# Nanobody variants against an Ignavibacteriota sorting domain protein

The target is a secretion system C-terminal sorting domain-containing protein from unclassified Ignavibacteriota.

Target sequence: MVQNYPNPFNPSTIIKYQPPADGLVTLRIYDILGKEITTLVNGKQSSGVYEVVFDASQLASGIYVYRLDIISAADSKSVNYTSAKKMLLVK

Starting nanobody, numbered sequentially along the chain: QVQLVESGGGLVQAGDSLRLSCAASGRISNLKAMGWFRQAPGKERERVASILLFEDFADYADSVKGRFTISRDNAKRTLYLQMNTLKPEDTAVYYCAARDWDDNEYWGQGTQVTVSS

The two are predicted to dock like this:
Amino acid sequence: MVQNYPNPFNPSTIIKYQPPADGLVTLRIYDILGKEITTLVNGKQSSGVYEVVFDASQLASGIYVYRLDIISAADSKSVNYTSAKKMLLVK
Amino acid sequence: QVQLVESGGGLVQAGDSLRLSCAASGRISNLKAMGWFRQAPGKERERVASILLFEDFADYADSVKGRFTISRDNAKRTLYLQMNTLKPEDTAVYYCAARDWDDNEYWGQGTQVTVSS
């Protein structure tokens, strides 16, 4: 998963990711205290390149974390891929 | 339920170091974040340092950056705050806090840190 661009951002940024295989993909946003802010992606996706826009117009300036999880359809008990990165909202 | 118990507070002089510990017990496998907060008399409680457990992302308040370090042991049962170069303005009750994946918050009882000049 690639660092969001722009970063710092105001109020929107693009998160690009590339599932290496088909699976259930979740992309969630947290604050630095671990509070879930929103879920940007929650569904089946084939392998490939994806972009999503995160609109933080309703959020305060600060650091947020985005986390990508991919679960294989063949093994729903384990995460095949996980990645997380920080992003900085400057309003 | 999660129980948090802080220890390691005390009276120290400016420039000294102190290490706080937070022992966590109960359903700790479901925690996603932990942190240290402090409250001086007559002031609002403020975040000192926090860590996201799923990626070990640590973050610090500007007032403590470079002086304080948050860490945890390999078993993830104890959270630490190493406080170096202590200043009188660091005087406060320090609280350990945790958040689980259901977004429940847990707080310890607090430990007093007093820094004299």

All structures and binding outcomes here are computed predictions, not measurements.

## 1. F57G

Judged against the starting design, which is the first template, F57G confers no appreciable change in predicted binding. In the binder's CDR2, F57 packs against target V65 and K86, whereas glycine only grazes K86. The ring therefore seems to contribute little in this setting. The template keeps F57.

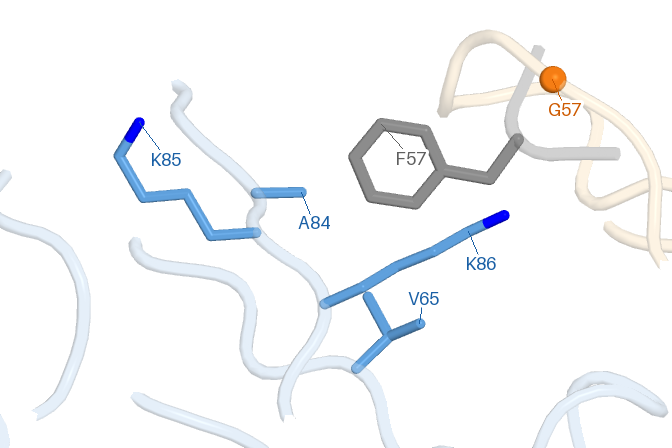
F57G near target V65, A84, K85 and K86, with the old side chain in gray, the new one in orange and target residues in blue. Each close-up shows one of several predicted models, with close polar atoms joined by dashes; some don't hold up in repeat predictions, and the text doesn't count them.

## 2. A33P and D59N

The predicted affinity of the A33P/D59N variant comes out far behind the template's, with no reliable binding pose. Binder A33 in CDR1 lies at the fringe of target L33 and G34, and D59 in CDR2 rests against target I32. Proline restricts the backbone and asparagine removes a charge, but their effects cannot be separated. Both are dropped.

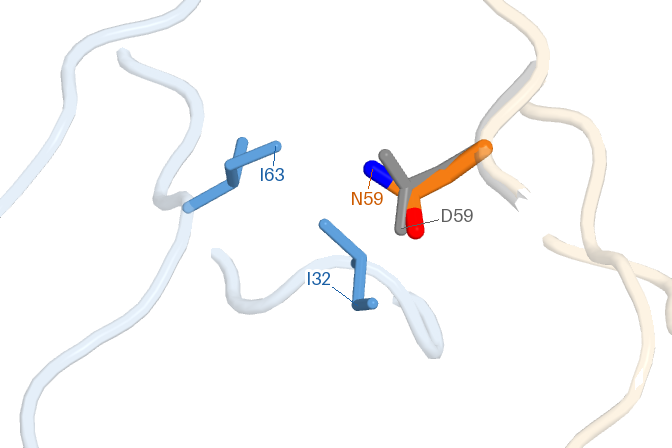
D59N laid onto the template's pose, with target I32 and I63.

## 3. D103V

The expected effect of D103V on affinity is strongly detrimental. The binder's CDR3 aspartate only brushes target G34, K35 and E36, yet the valine variant cannot be placed with confidence. Such light contacts do not explain the loss; a branched, nonpolar side chain may disturb the shape of CDR3.

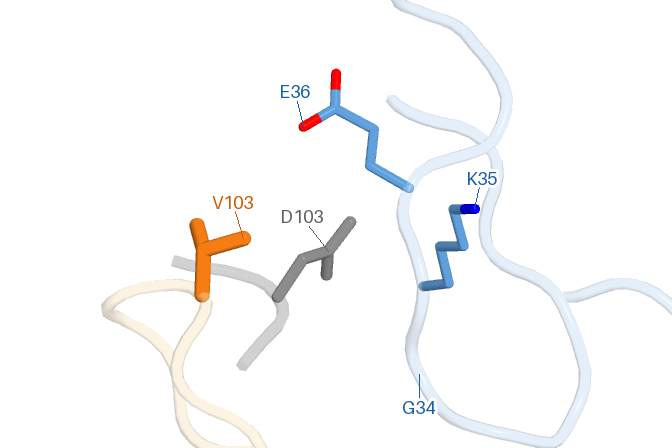
D103V beside target G34, K35 and E36.

## 4. S50W

Carrying S50W, the binder is predicted to underperform the template by a wide margin. S50 in CDR2 hydrogen-bonds to the backbone of target I32. Tryptophan replaces its small hydroxyl with a bulky ring system, probably too large for such a close approach, and no dependable complex emerges.

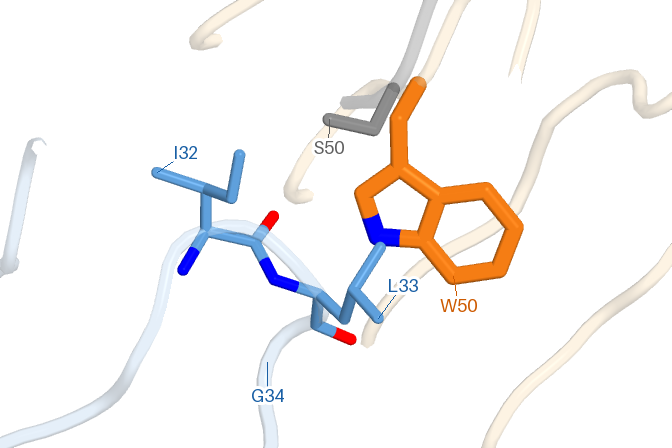
S50W with target I32, L33 and G34.

## 5. D103R

D103R leaves the nanobody a much weaker binder in the model, without a settled pose. A positive charge near target E36 might look attractive, but target K35 is also close, and arginine is far longer than aspartate. As with valine, the loss may reflect a need for a short polar residue at this point in CDR3.

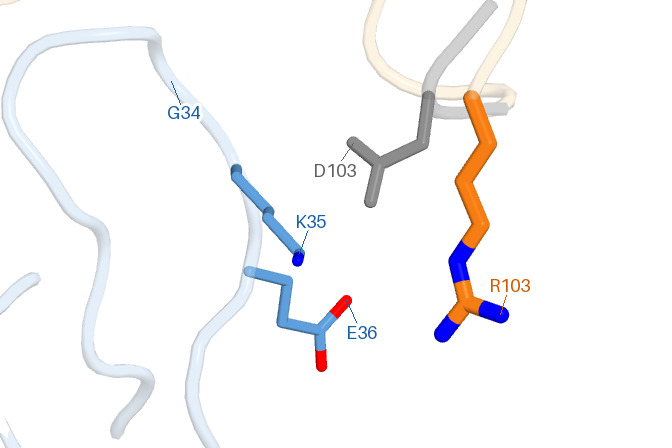
D103R beside target G34, K35 and E36.

## 6. R99P

The binder with R99P should bind far less avidly than the template. R99 in CDR3 hydrogen-bonds to the backbone of target L33 and lies against G34 and K35. Proline has neither the reach nor the hydrogen-bond donors of arginine, and it may also bend the loop. The variant finds no convincing placement.

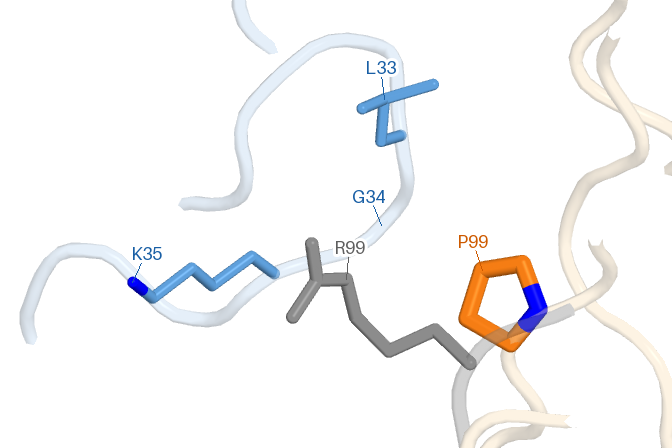
R99P with target L33, G34 and K35.

## 7. S50F

Judged against the template, S50F confers greatly diminished predicted binding. Phenylalanine cannot reproduce the serine's hydrogen bond to the target I32 backbone, and the pose becomes uncertain. Although smaller than tryptophan, it probably crowds this part of CDR2 in the same way.

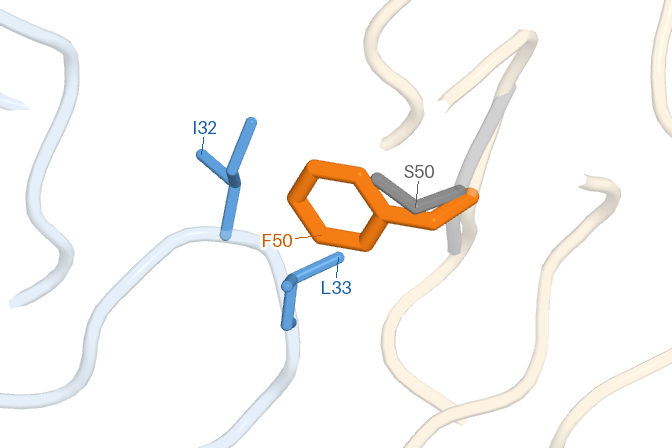
S50F superimposed on the template's pose, with target I32 and L33.

## 8. F57Q and R99Q

The computed affinity of the F57Q/R99Q variant falls far behind the template's, and no trustworthy pose remains. Glutamine replaces both the ring on target V65 and K86 and the arginine bonded to the target L33 backbone. Since position 57 tolerates glycine, R99Q is the likelier cause, though neither mutation is tested alone.

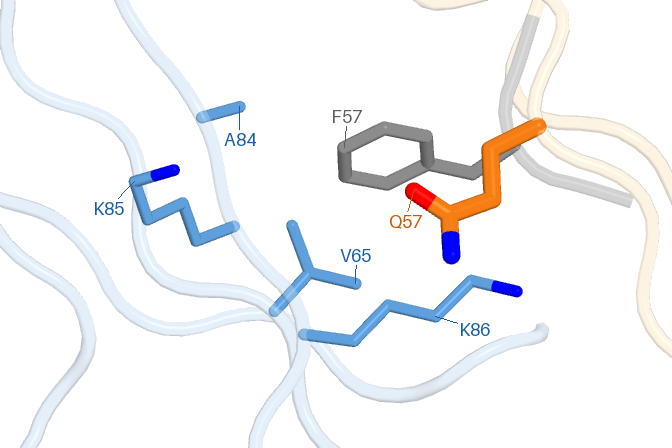
F57Q laid onto the template's pose, with target V65, A84, K85 and K86.

## 9. S50W and F57H

Together, S50W and F57H have a strongly detrimental effect on predicted affinity. The variant loses the serine that bonds to target I32, swaps the ring on target V65 and K86 for a more polar one, and docks unreliably. S50W alone causes a similar loss, so this says little about histidine at 57.

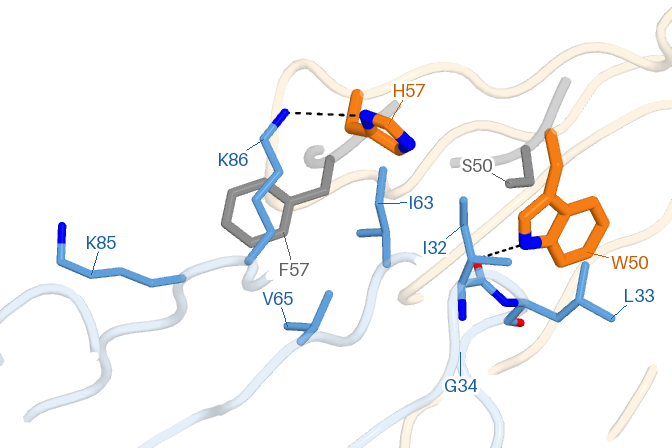
S50W and F57H with target I32, L33, G34, I63, V65, K85 and K86.

## 10. D59L

With D59L, the binder is expected to underperform the template badly. D59 in CDR2 packs against target I32, so leucine might seem the more natural partner, yet the variant has no well-defined pose. That contact does not account for the result. The carboxylate may instead support the binder's own structure.

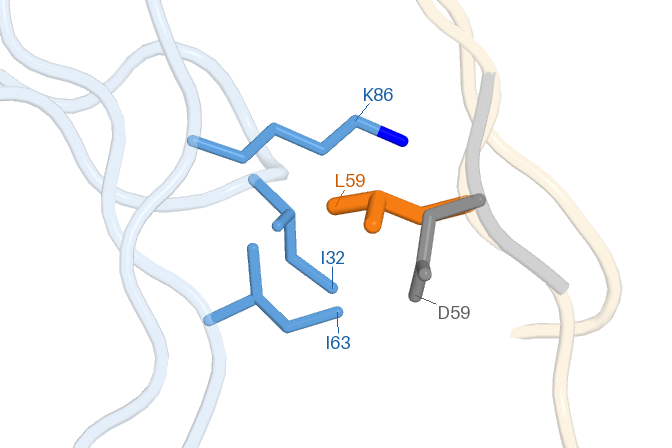
D59L superimposed on the template's pose, with target I32, I63 and K86.

## 11. F57R and A58G

F57R with A58G leaves a far weaker binder in the prediction, with its position on the target unresolved. Arginine brings a positive charge to where F57 meets target V65 and K86, and may repel the lysine. Binder A58 makes no lasting target contact, but glycine there could loosen CDR2. Either or both may be responsible.

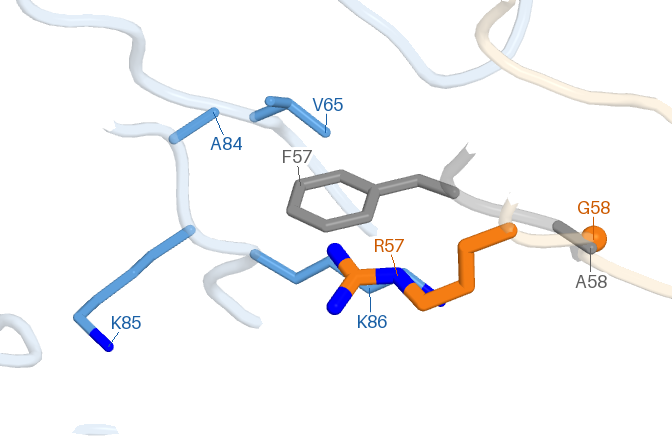
F57R and A58G laid onto the template's pose, with target V65, A84, K85 and K86.

## 12. D59M

The binder with D59M should bind much less avidly than the template. Methionine is more flexible than leucine and might adapt to target I32, but again no credible complex forms. Every variant that replaces D59 loses its negative charge, which suggests that the charge matters more than extra nonpolar surface.

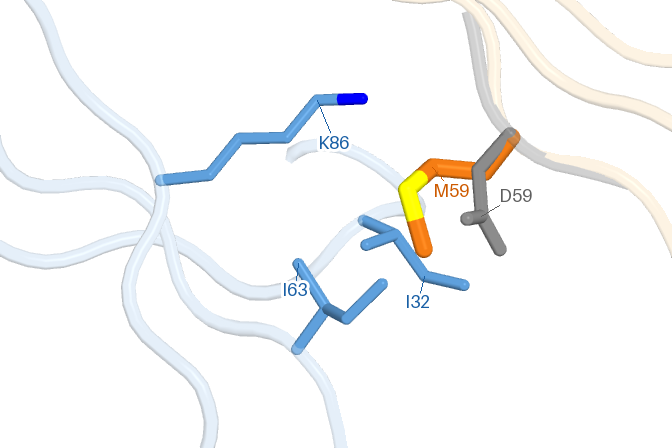
D59M superimposed on the template's pose, with target I32, I63 and K86.

## 13. L52I

Judged against the template, L52I confers improved predicted binding. In CDR2, leucine packs against target V65, whereas isoleucine packs against target I32. The two side chains are equally large and similarly hydrophobic, so the gain probably comes from shape. Branching closer to the backbone may fit better against the target loop that binder S50 already holds. The L52I variant becomes the template.

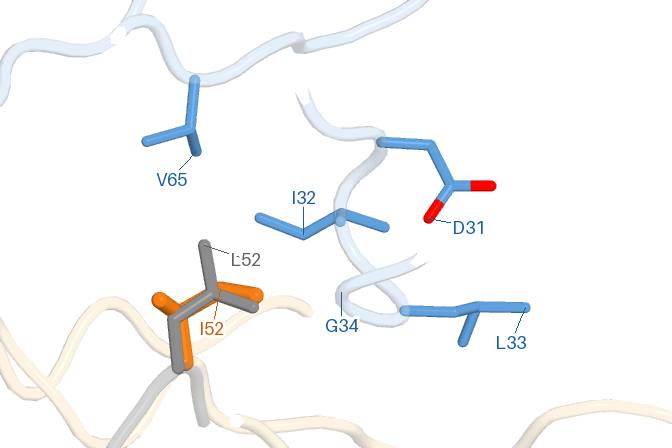
L52I with target D31, I32, L33, G34 and V65.

## 14. D103N

The predicted affinity of the D103N variant comes out behind the new template's. Here binder D103 sits close to the like-charged target E36. Asparagine removes that apparent repulsion but makes only glancing contact with target G34. The loss is milder than with valine or arginine, suggesting that aspartate's size and polarity supply part of what is needed and its charge adds more. D103 stays.

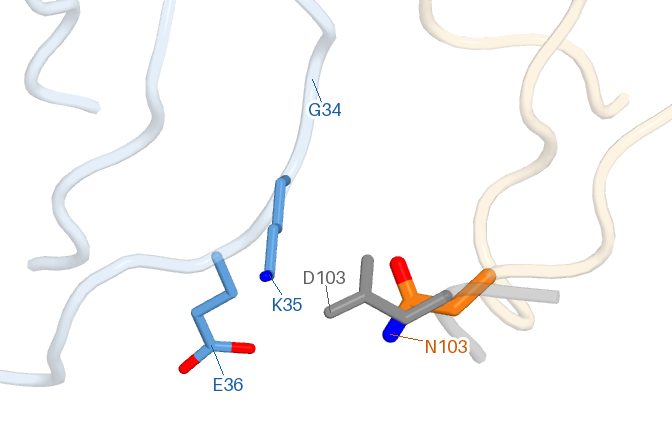
D103N beside target G34, K35 and E36.

## 15. K32E

The modelled effect of K32E on affinity is severely detrimental. Binder K32 in CDR1 lies against target G34 and hydrogen-bonds to its backbone. Glutamate cannot donate a hydrogen bond as the lysine amine does, and it brings negative charge toward a loop containing target E36. Both could explain why the variant lacks a reliable pose.

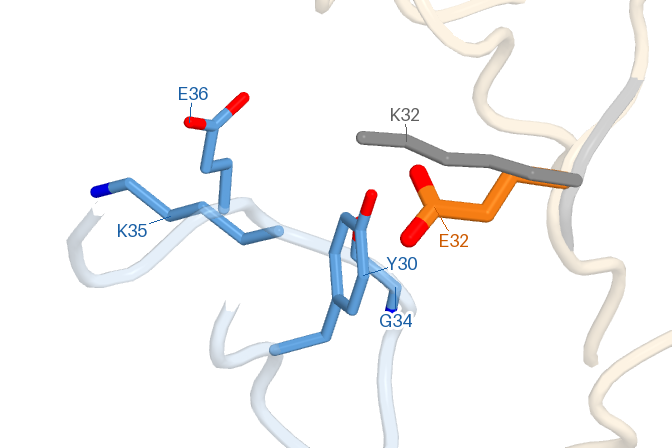
K32E laid onto the template's pose, with target Y30, G34, K35 and E36.

## 16. E55I

Carrying E55I, the binder is predicted to outperform the template by a wide margin. The CDR2 glutamate packs against target A84, whereas isoleucine spreads across V65, A84 and K86. These strand residues offer nonpolar surface, including the lysine's hydrocarbon stem, which isoleucine can probably cover without the cost of burying a charge.

Binder F57 also shifts, leaving target V65, A84 and K85 and gaining I63. E55I joins L52I in the template.

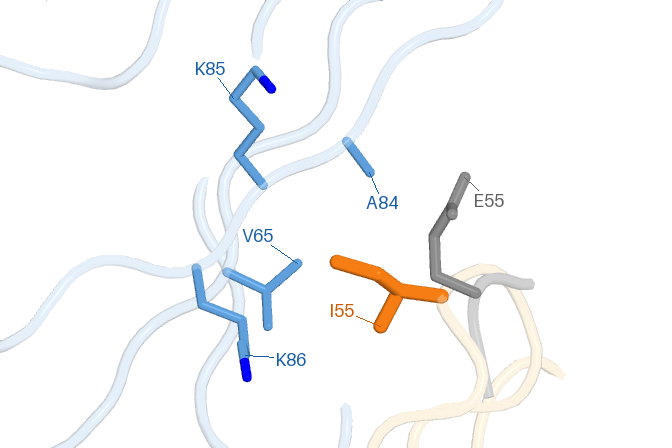
E55I with target V65, A84, K85 and K86.

## 17. F57L and D102S

F57L with D102S leaves the nanobody a stronger binder in the model. In the template, F57 packs against target I63 and K86; leucine keeps only the K86 contact. Position 102 in CDR3 has no persistent target contact as either aspartate or serine.

The contacts do not explain the gain. A smaller residue may sit more easily beside binder I55, or removing a charge may help CDR3, but neither mutation is isolated. Both enter the template.

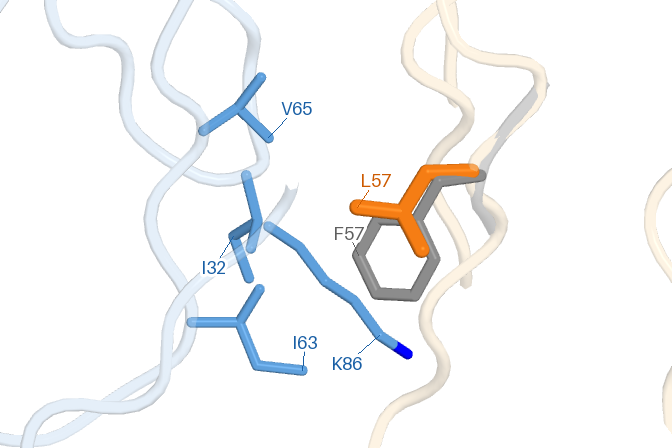
F57L with target I32, I63, V65 and K86.

## 18. D103G

The binder with D103G should bind far less avidly than the template. By now D103 hydrogen-bonds to the backbone of target E36, despite their like charges. Glycine removes the side chain and adds flexibility, and the complex becomes uncertain. As in the earlier variants, aspartate seems to hold this part of CDR3 in a way its replacements cannot.

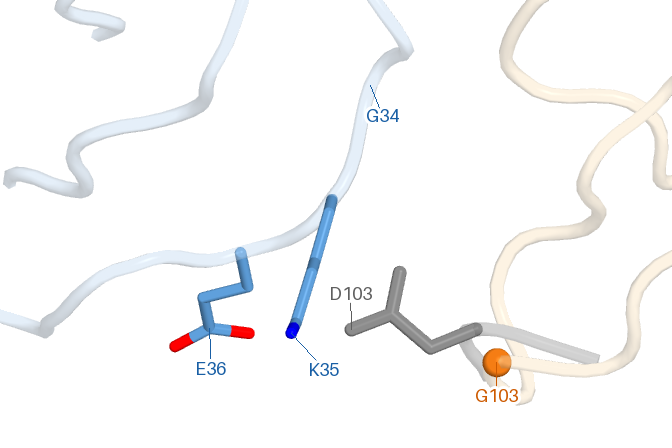
D103G beside target G34, K35 and E36.

## 19. S50R

Judged against the template, S50R confers sharply diminished predicted binding. Arginine can donate hydrogen bonds, but it is probably too long to take over the serine's bond to the target I32 backbone, and no secure pose is found. Together with tryptophan and phenylalanine, it points to a tight size limit at position 50.

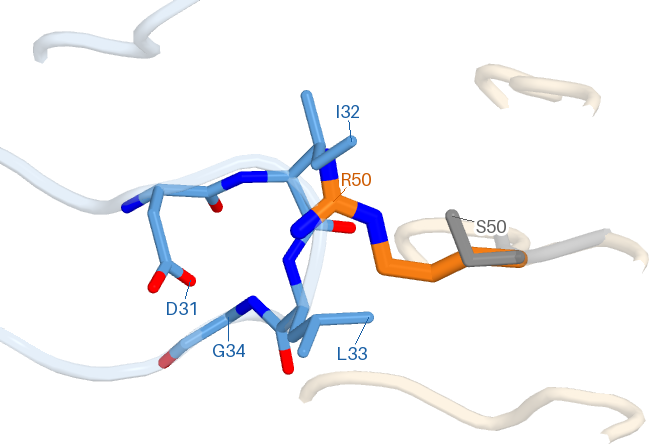
S50R superimposed on the template's pose, with target D31, I32, L33 and G34.

## Final design and what the target favors

The best design is the variant from step 17, carrying L52I, E55I, F57L and D102S. It is predicted to bind far better than the starting nanobody, with a confidently modelled interface.

Final sequence: QVQLVESGGGLVQAGDSLRLSCAASGRISNLKAMGWFRQAPGKERERVASIILFIDLADYADSVKGRFTISRDNAKRTLYLQMNTLKPEDTAVYYCAARDWSDNEYWGQGTQVTVSS

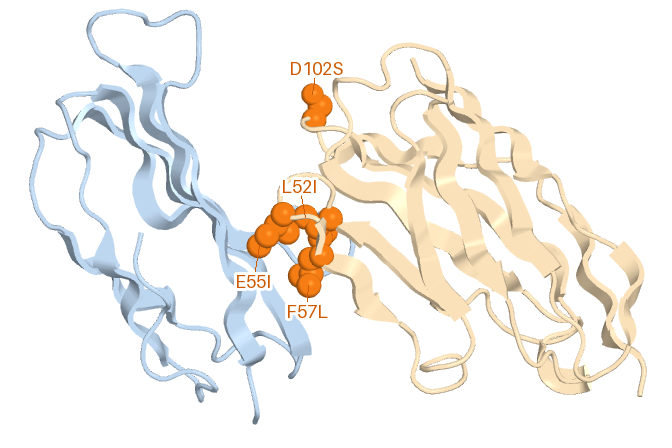
The whole final complex, with the target in pale blue, the binder in pale orange and the side chains that differ from the start as orange spheres.

The predictions favor polar residues that grip the backbone of the target loop from I32 to E36. Binder S50 bonds to I32, R99 to L33, K32 to G34 and D103 to E36. This arrangement appears to need a small hydroxyl at 50, long basic side chains at 32 and 99, and aspartate at 103, even beside a target glutamate.

Around those bonds, the predictions favor nonpolar packing. Binder I52 covers target I32 and L33, helped by framework R47 on both and F37 on L33. On the target strands, binder F54 meets Y30, V65, R67 and A84, while W101 meets Y30 and R67; F37, R47, F54 and W101 are never varied. The largest gain comes from replacing glutamate with isoleucine at 55, which finally rests on target A84 and K85. Position 57, beside target K86, does not seem to need an aromatic ring.

The predictions disfavor bulk at binder position 50, charge reversal at 32, proline at 99, leucine or methionine at 59, and every replacement tried at 103. The aspartates at 59 and 103 show that a residue with sparse or seemingly mismatched contacts can still be worth keeping.